Designing a minibinder for a cyanobacterial L,D-TPase domain protein

The target is an L,D-TPase catalytic domain-containing protein from Cyanophyceae.

Target sequence: MKPKSIITKKALNELYLKPNEKIHLVIRLSDRRVYVYQQDQLKTTYPIAIGREGWETPTGTHKVIQKIPNPSWKHPFTGEIIPPGPENPLGERWIGFWTDGTNYIGFHGTPNEETVGQAVSHGCVRMLNQDVLALFEKVGIGTTVVVEP

Starting binder: MYKKIEEDVEIYEADTEKEAKKIMKELAKWYKDELKKKYKKVKVEVKYYEDIDDINYLVVATDKNRLVNVLIFPRKRGDKYYVIVDEDYYER

Predicted complex (target, then binder):
């Protein structure tokens, strides 16, 4: 049975949030960068590796749906689980912002920081480990993530 | 490629963190059941995640043409807790 809702108020959520929680992210694929805005002011930016041709990060407006420190990684074809550590393809943090129920797309670190700034990932957004650590502390569940061409 | 066709936000109030977590769990179950009723051939999964300061449920419903994401997460303001339900509907 559905819990009793008090009211449906889109504007209420925006009116009662503290200003510091008005962070939103813009991934500009053409720049290979993510831009961090607070209260509509650009505060910082990070280089990213994005999806290669045929494996593009989905454009549009999304929201952070997952935050996982020290993630395990499941190989998409074999099902093998790689625990957290230096060999893990996700590096030190995972920030998911899209899924179709089977595939997940998000920001993550990397064991191979040489590739950041290139279009070489499979739809996910790869970042330097220090950068994804910093981003992880700035965002929360529900943070807006806009993906632009 | 999926295109978002509808979105909505609902807000629930709770007096305690325990009450908020109970509401979140009840909503996740309710959305799972209702989305299966509403859409004939949908697969519905409920995902729960908890980190130190971030918890949420994600209800994902999919079929051939349709994707629904329902994100359920808490916010504390003063002495009150709020449960936010963020619904996104997609088609392809």
């Amino acid at each position: 049975m559905k819990p009793k809702s008090i009211i449906t108020k889109k504007a209420l959520n925006e009116l009662y949030l503290k200003p510091n929680e008005k962070i939103h992210l813009v991934i500009r694929l053409s720049d290979r960068r993510v831009y961090v805005y607070q209260q509509d002011q650009l505060k910082t930016t990070y280089p990213i590796a994005i999806g290669r041709e045929g494996w593009e990060t989905p454009t549009g407006t999304h929201k952070v749906i997952q935050k996982i420190p020290n993630p395990s990684w499941k190989h998409p074809f074999t099902g093998e689980i790689i625990p957290p550590g230096p060999e893990n393809p996700l590096g030190e943090r995972w920030i998911g912002f899209w899924t179709d129920g089977t595939n997940y797309i998000g920001f993550h670190g990397t064991p191979n920081e040489e590739t950041v700034g290139q279009a070489v990932s499979h739809g996910c957004v790869r970042m330097l480990n220090q950068d994804v650590l910093a981003l992880f502390e700035k965002v929360g569940i529900g943070t807006t993530v806009v993906v632009e061409p | 490629m999926y295109k978002k066709i509808e979105e909505d936000v609902e807000i629930y109030e709770a007096d305690t963190e325990k009450e908020a977590k109970k509401i979140m769990k009840e909503l996740a179950k309710w959305y799972k059941d209702e989305l299966k009723k509403k859409y004939k051939k949908v697969k519905v999964e409920v995902k729960y995640y908890e980190d130190i300061d971030d918890i949420n449920y994600l209800v994902v419903a999919t079929d051939k043409n349709r994707l629904v994401n329902v994100l359920i997460f808490p916010r504390k303001r003063g002495d009150k807790y709020y449960v936010i339900v963020d619904e996104d509907y997609y088609e392809r």

All structures here are computer models, and the effects on binding are predicted from them, not measured.

Does D54E disrupt the binder's association with the target? Yes, association is predicted to suffer. In a binder loop, D54 rests against target K67 and I141 and forms a salt bridge with the lysine. Glutamate keeps the charge but loses the bridge and only grazes I141. Binder N56 and L58 also let go of target I65, suggesting that the longer side chain unsettles this patch. The starting binder remains the working design.

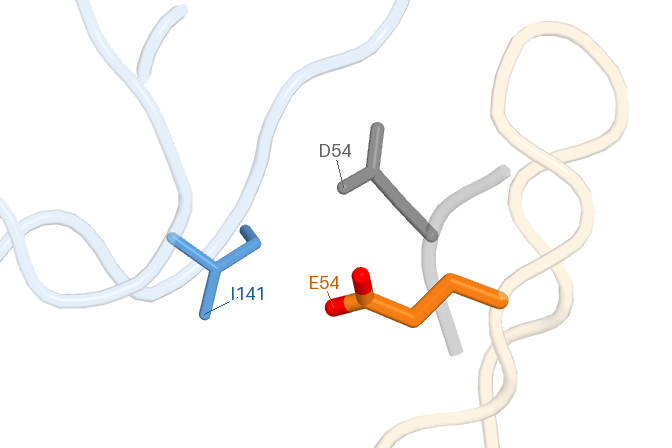
D54E near target I141, with the old binder overlaid on the new pose, the old side chain in gray, the new in orange and target residues in blue. Each close-up shows one of several predicted models, with close polar atoms joined by dashes; the description keeps to bonds found in a majority of the models.

How does E26V+L67I+L71R affect affinity for the target? Predicted affinity decreases sharply, and the variant cannot be placed reliably. Originally, E26 in the binder's helix skims target P3, while on its fourth strand L67 lies against target W98 and D100, and L71 against target I65 and I141. A charged arginine beside those isoleucines is a plausible culprit, but the changes cannot be separated.

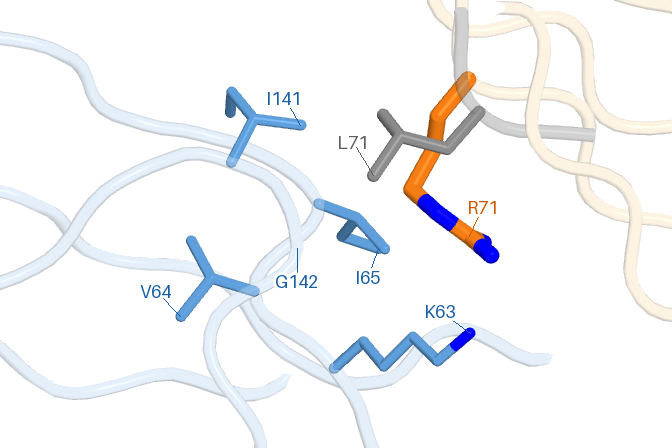
L71R with target K63, V64, I65, I141 and G142.

Does E7F give the target a stronger partner than the working design? No, the prediction is a weaker one. E7, on the binder's first strand, lightly touches target K63, whereas phenylalanine finds no lasting contact. Removing a negative charge near that lysine may be the cost, though the contacts alone do not settle it.

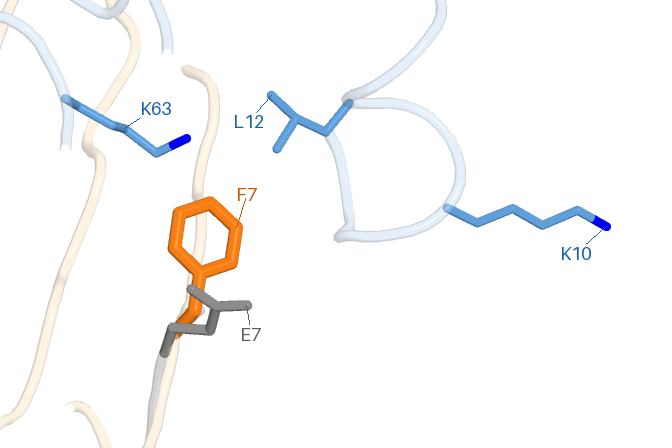
E7F with target K10, L12 and K63.

Does R75L disrupt association? No, modelled association is essentially unaffected. R75, on the binder's fourth strand, makes a salt bridge with target E21 and a hydrogen bond to the backbone of target I141. Leucine loses both and makes no consistent contact in their place. These polar links seem to contribute little, perhaps because water competes for them. With nothing gained, R75 stays.

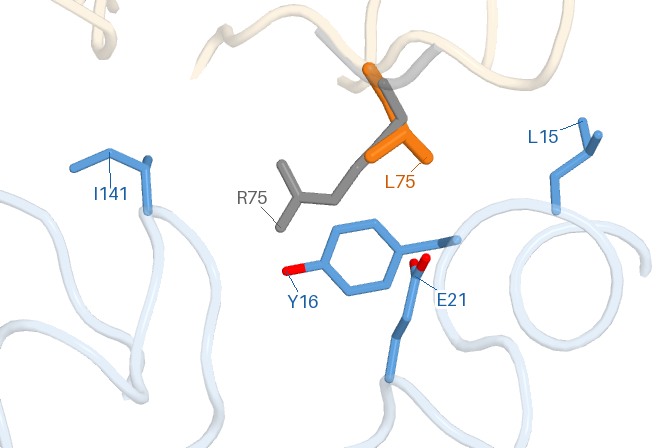
R75L with target L15, Y16, E21 and I141.

What does D54H+V60A+R77A do to affinity? Computed affinity decreases greatly, with no dependable pose. The variant removes the acid that pairs with target K67, trims a third-strand valine that brushes target T99, D100 and G101, and drops a fourth-strand arginine that touches target L17 and hydrogen-bonds to the backbone of target Y16. No single loss can be blamed.

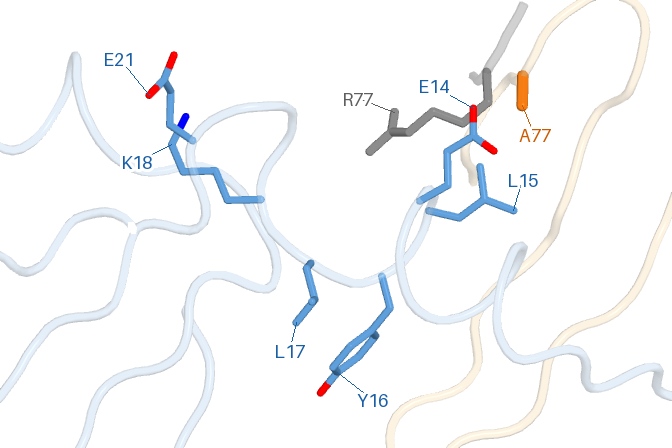
R77A with target E14 through K18 and E21.

Would L71Q make a stronger partner than the working design? No, a far weaker one is predicted, and its position on the target is uncertain. Binder L71 nestles against target I65 and I141, and glutamine brings an amide to this hydrophobic surface, which offers little to hydrogen-bond with. This single change suggests that position 71 needs to be nonpolar, which also fits the earlier arginine variant.

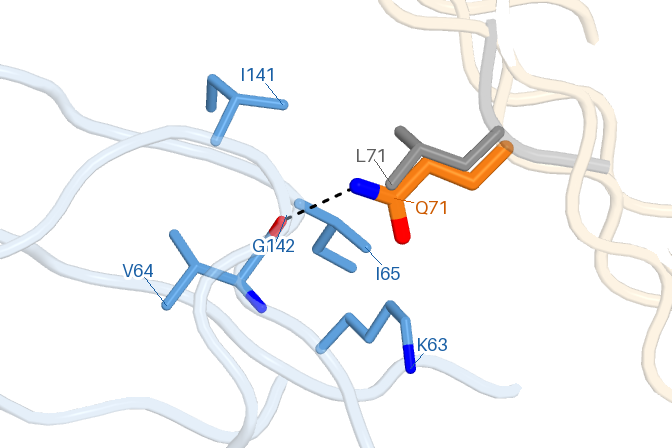
L71Q with target K63, V64, I65, I141 and G142.

Does R77E disrupt association? No, predicted association is about the same. The binder gives up arginine's contacts with target Y16 and L17, and glutamate settles against target L15. Binder I11 and Y82 also reach L15, and binder D86 hydrogen-bonds to target Y16. This target loop apparently accommodates either charge, and the working design keeps R77.

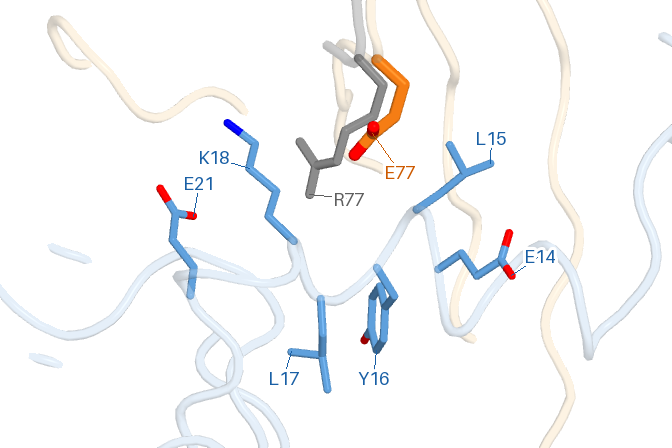
R77E with target E14 through K18 and E21.

What is the effect of W30D+V60Q+R77Y on affinity? Affinity is expected to decrease, and the models offer no trustworthy pose. In the binder's helix, W30 lies against target M1 and K2, and a small charged aspartate could hardly replace its broad ring. However, the residues facing target T99 and the Y16 loop change too, so that explanation is tentative.

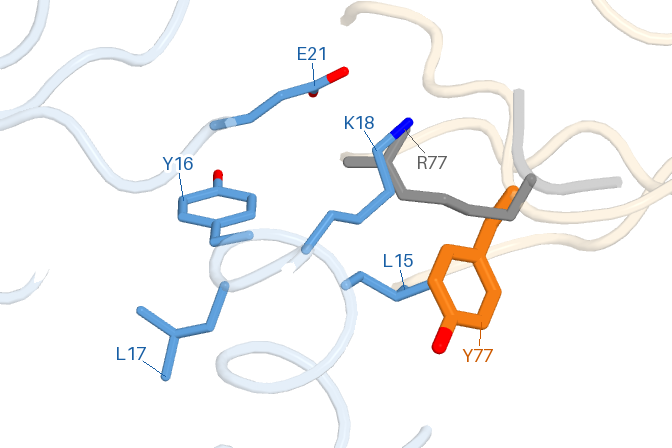
R77Y with target L15 through K18 and E21.

Does N56E give the target a stronger partner? No, a weaker one in the models. N56, on the binder's third strand, touches target I141 and hydrogen-bonds to the backbone of target I65. Glutamate keeps the first contact but loses the bond, and nearby binder D54 parts from target K67. Contacts gained at target K2, G101 and Y104 evidently do not compensate.

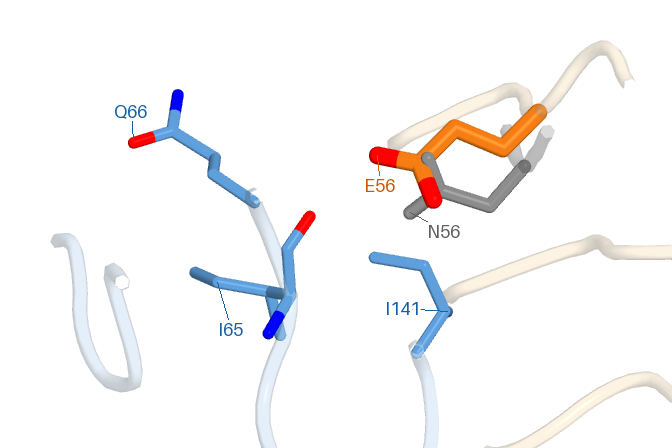
N56E with target I65, Q66 and I141.

Does E10M+L71Q+D86K disrupt association? Yes, predicted association is severely disrupted, leaving no reliable pose. The variant removes the acids behind the salt bridges from binder E10 to target K2 and from binder D86 to target K63, putting a like charge near the latter. L71Q is very damaging alone, so little can be learned about the other changes.

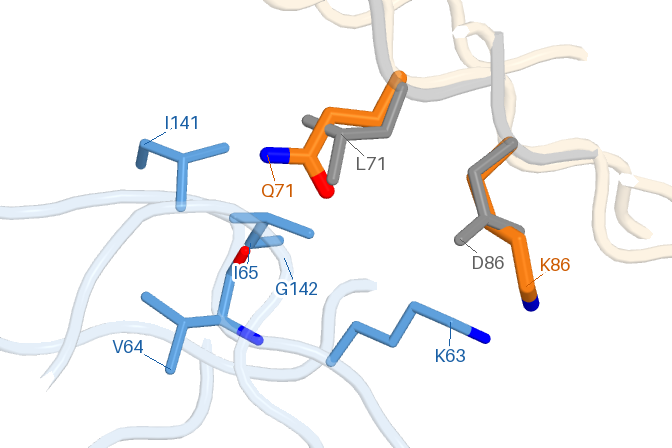
L71Q and D86K, overlaid on the working design's pose, with target K63, V64, I65, I141 and G142.

How does N56Q affect affinity? Modelled affinity decreases, and the binder's placement becomes doubtful. Glutamine retains asparagine's amide but holds it one carbon farther out. Since glutamate also fares worse, charge alone is an unlikely explanation: the hydrogen bond to the backbone of target I65 probably depends on asparagine's shorter reach.

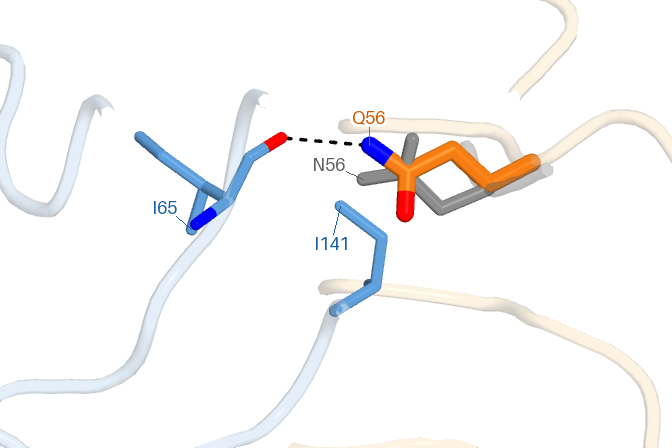
N56Q with target I65 and I141.

Would E13I+N56D+L58Y be a stronger partner than the working design? No, it is predicted to be much weaker, with no convincing pose. Binder E13, on the first strand, normally touches target I6, while N56 and L58 on the third both meet target I65. Aspartate has asparagine's length but lacks its hydrogen-bond donor, and tyrosine may crowd the site. Either could matter, though neither is isolated.

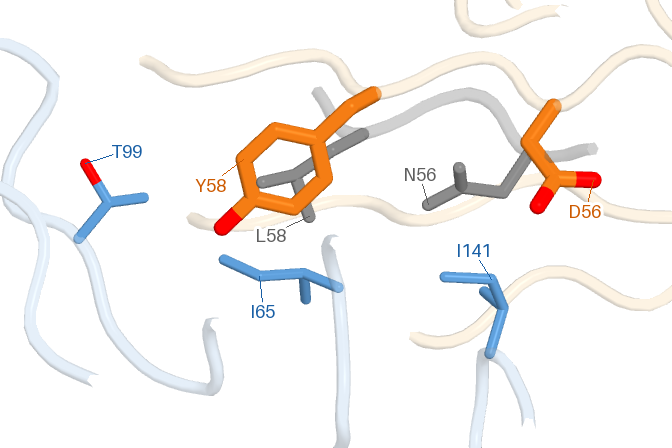
L58Y and N56D with target I65, T99 and I141.

Does L67S disrupt association? Yes, association weakens in the prediction. Binder L67 covers target W98 and D100, while serine keeps no regular contact, probably being too small and polar to lie against the tryptophan. Binder D54 also loses target K67, and a new salt bridge between binder E7 and target K63 does not rescue the variant.

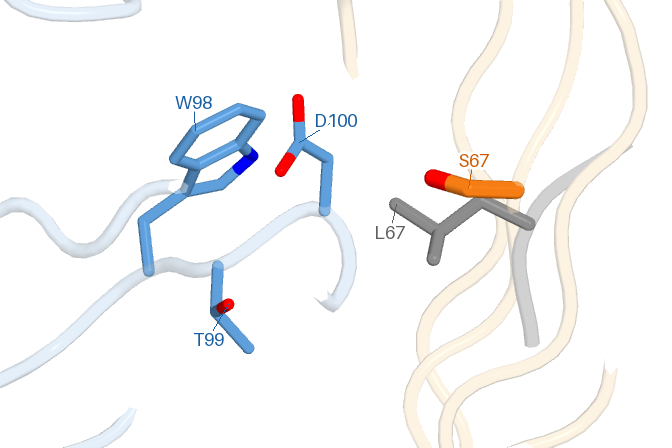
L67S with target W98, T99 and D100.

What does D86S do to affinity? Predicted affinity increases. D86, on the binder's fifth strand, touches target K63 and forms a salt bridge with it. Serine preserves the contact, and binder E7 takes over the bridge. A small neutral residue may suit this spot because another acid can serve the lysine, though the contacts do not fully explain the gain. D86S enters the working design.

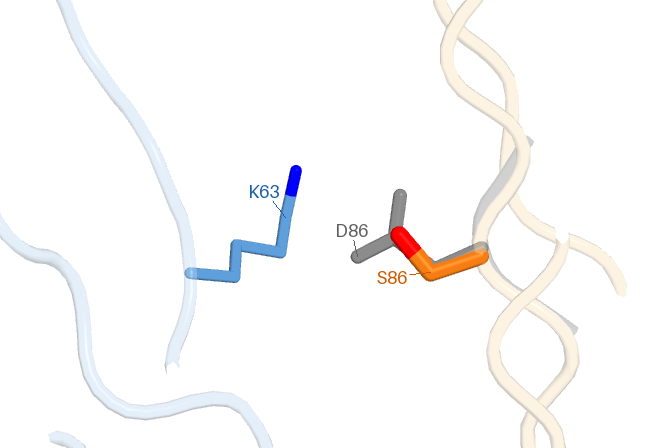
D86S with target K63.

Does adding N69I give the target a stronger partner? Yes, a stronger one is predicted. On the binder's fourth strand, between L67 and L71, asparagine hardly reaches target T99, whereas isoleucine packs against it. This probably extends the hydrophobic face, enough to outweigh losing the hydrogen bond from binder K4 to the backbone of target T61 and the bridge from binder E7 to target K63. N69I is carried forward.

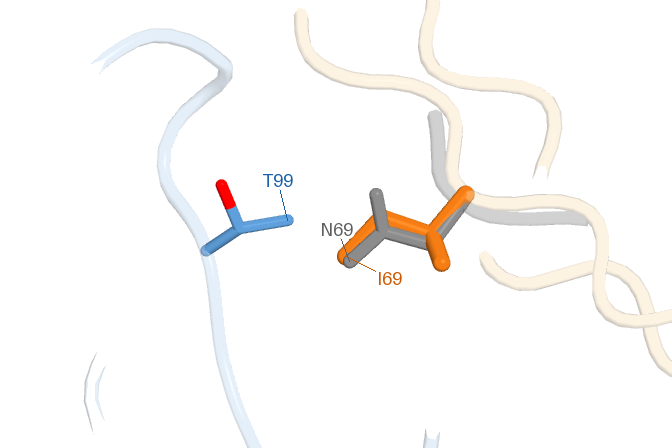
N69I with target T99.

Does W30H disrupt association? Yes, computed association is weaker. The smaller ring still touches target K2 but no longer M1, and binder Y49 and D51 lose target Q66 and P69. The M1 contact also disappears harmlessly with R75L, so the cost may lie more in the wider shift of the binder. W30 is retained.

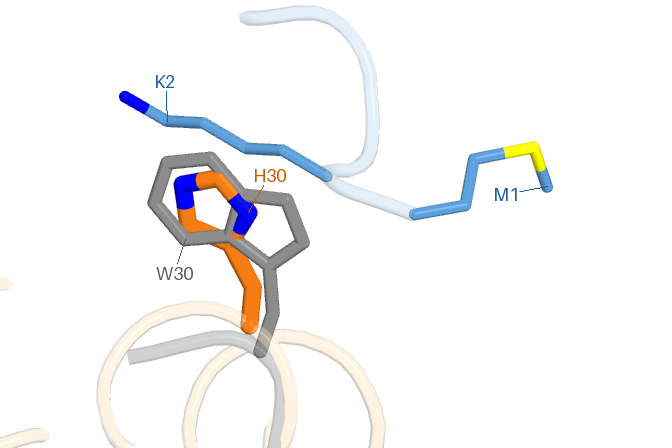
W30H with target M1 and K2.

How does I55N+L71I+Y82W affect affinity? Predicted affinity increases. Binder I71 keeps leucine's hydrophobic contacts with target I65 and I141. On the third strand, N55 grazes target I141 just as isoleucine does, and on the fifth, W82 brushes target I6, I7 and L17 where tyrosine has no regular partner. Binder V9 gains backbone hydrogen bonding with target K9, while binder D54 trades target K67 for I141. No change can be credited alone, and all three join the working design.

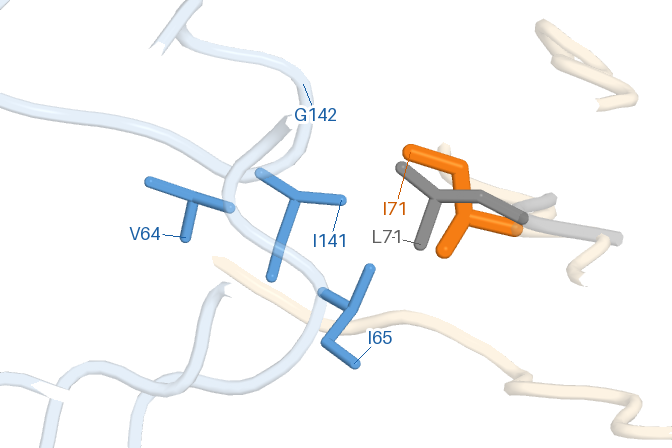
L71I with target V64, I65, I141 and G142.

The best design overall carries I55N+N69I+L71I+Y82W+D86S and is predicted to bind far better than the starting binder, with a confidently modelled interface.

Final binder: MYKKIEEDVEIYEADTEKEAKKIMKELAKWYKDELKKKYKKVKVEVKYYEDIDDNNYLVVATDKNRLVIVIIFPRKRGDKYWVIVSEDYYER

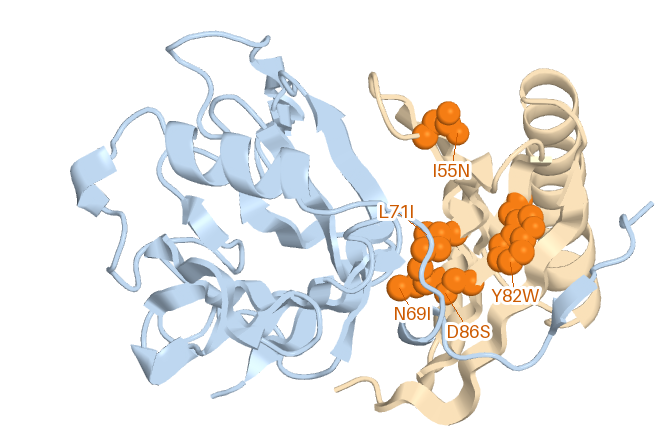
The final complex, with the target in pale blue, the binder in pale orange and the changed side chains as orange spheres.

The predictions favor a hydrophobic binder face across target I65, I141, W98 and T99: leucine or isoleucine at binder position 71, isoleucine at 69 and leucine at 67. Beside it, they favor the short side chains of N56, which bonds to the backbone of target I65, and D54. In the final model, binder V9 and I11 also pair backbone to backbone with the target's N-terminal stretch, while W30 covers target M1 and K2.

Around target K63, the models prefer serine to aspartate at binder position 86, with binder E7 and D88 supplying the salt bridges. Binder positions 75 and 77 appear tolerant. The changes to avoid, on these predictions, are polar or charged residues at 71, longer side chains at 54 or 56, smaller polar ones at 30 or 67, and phenylalanine at 7.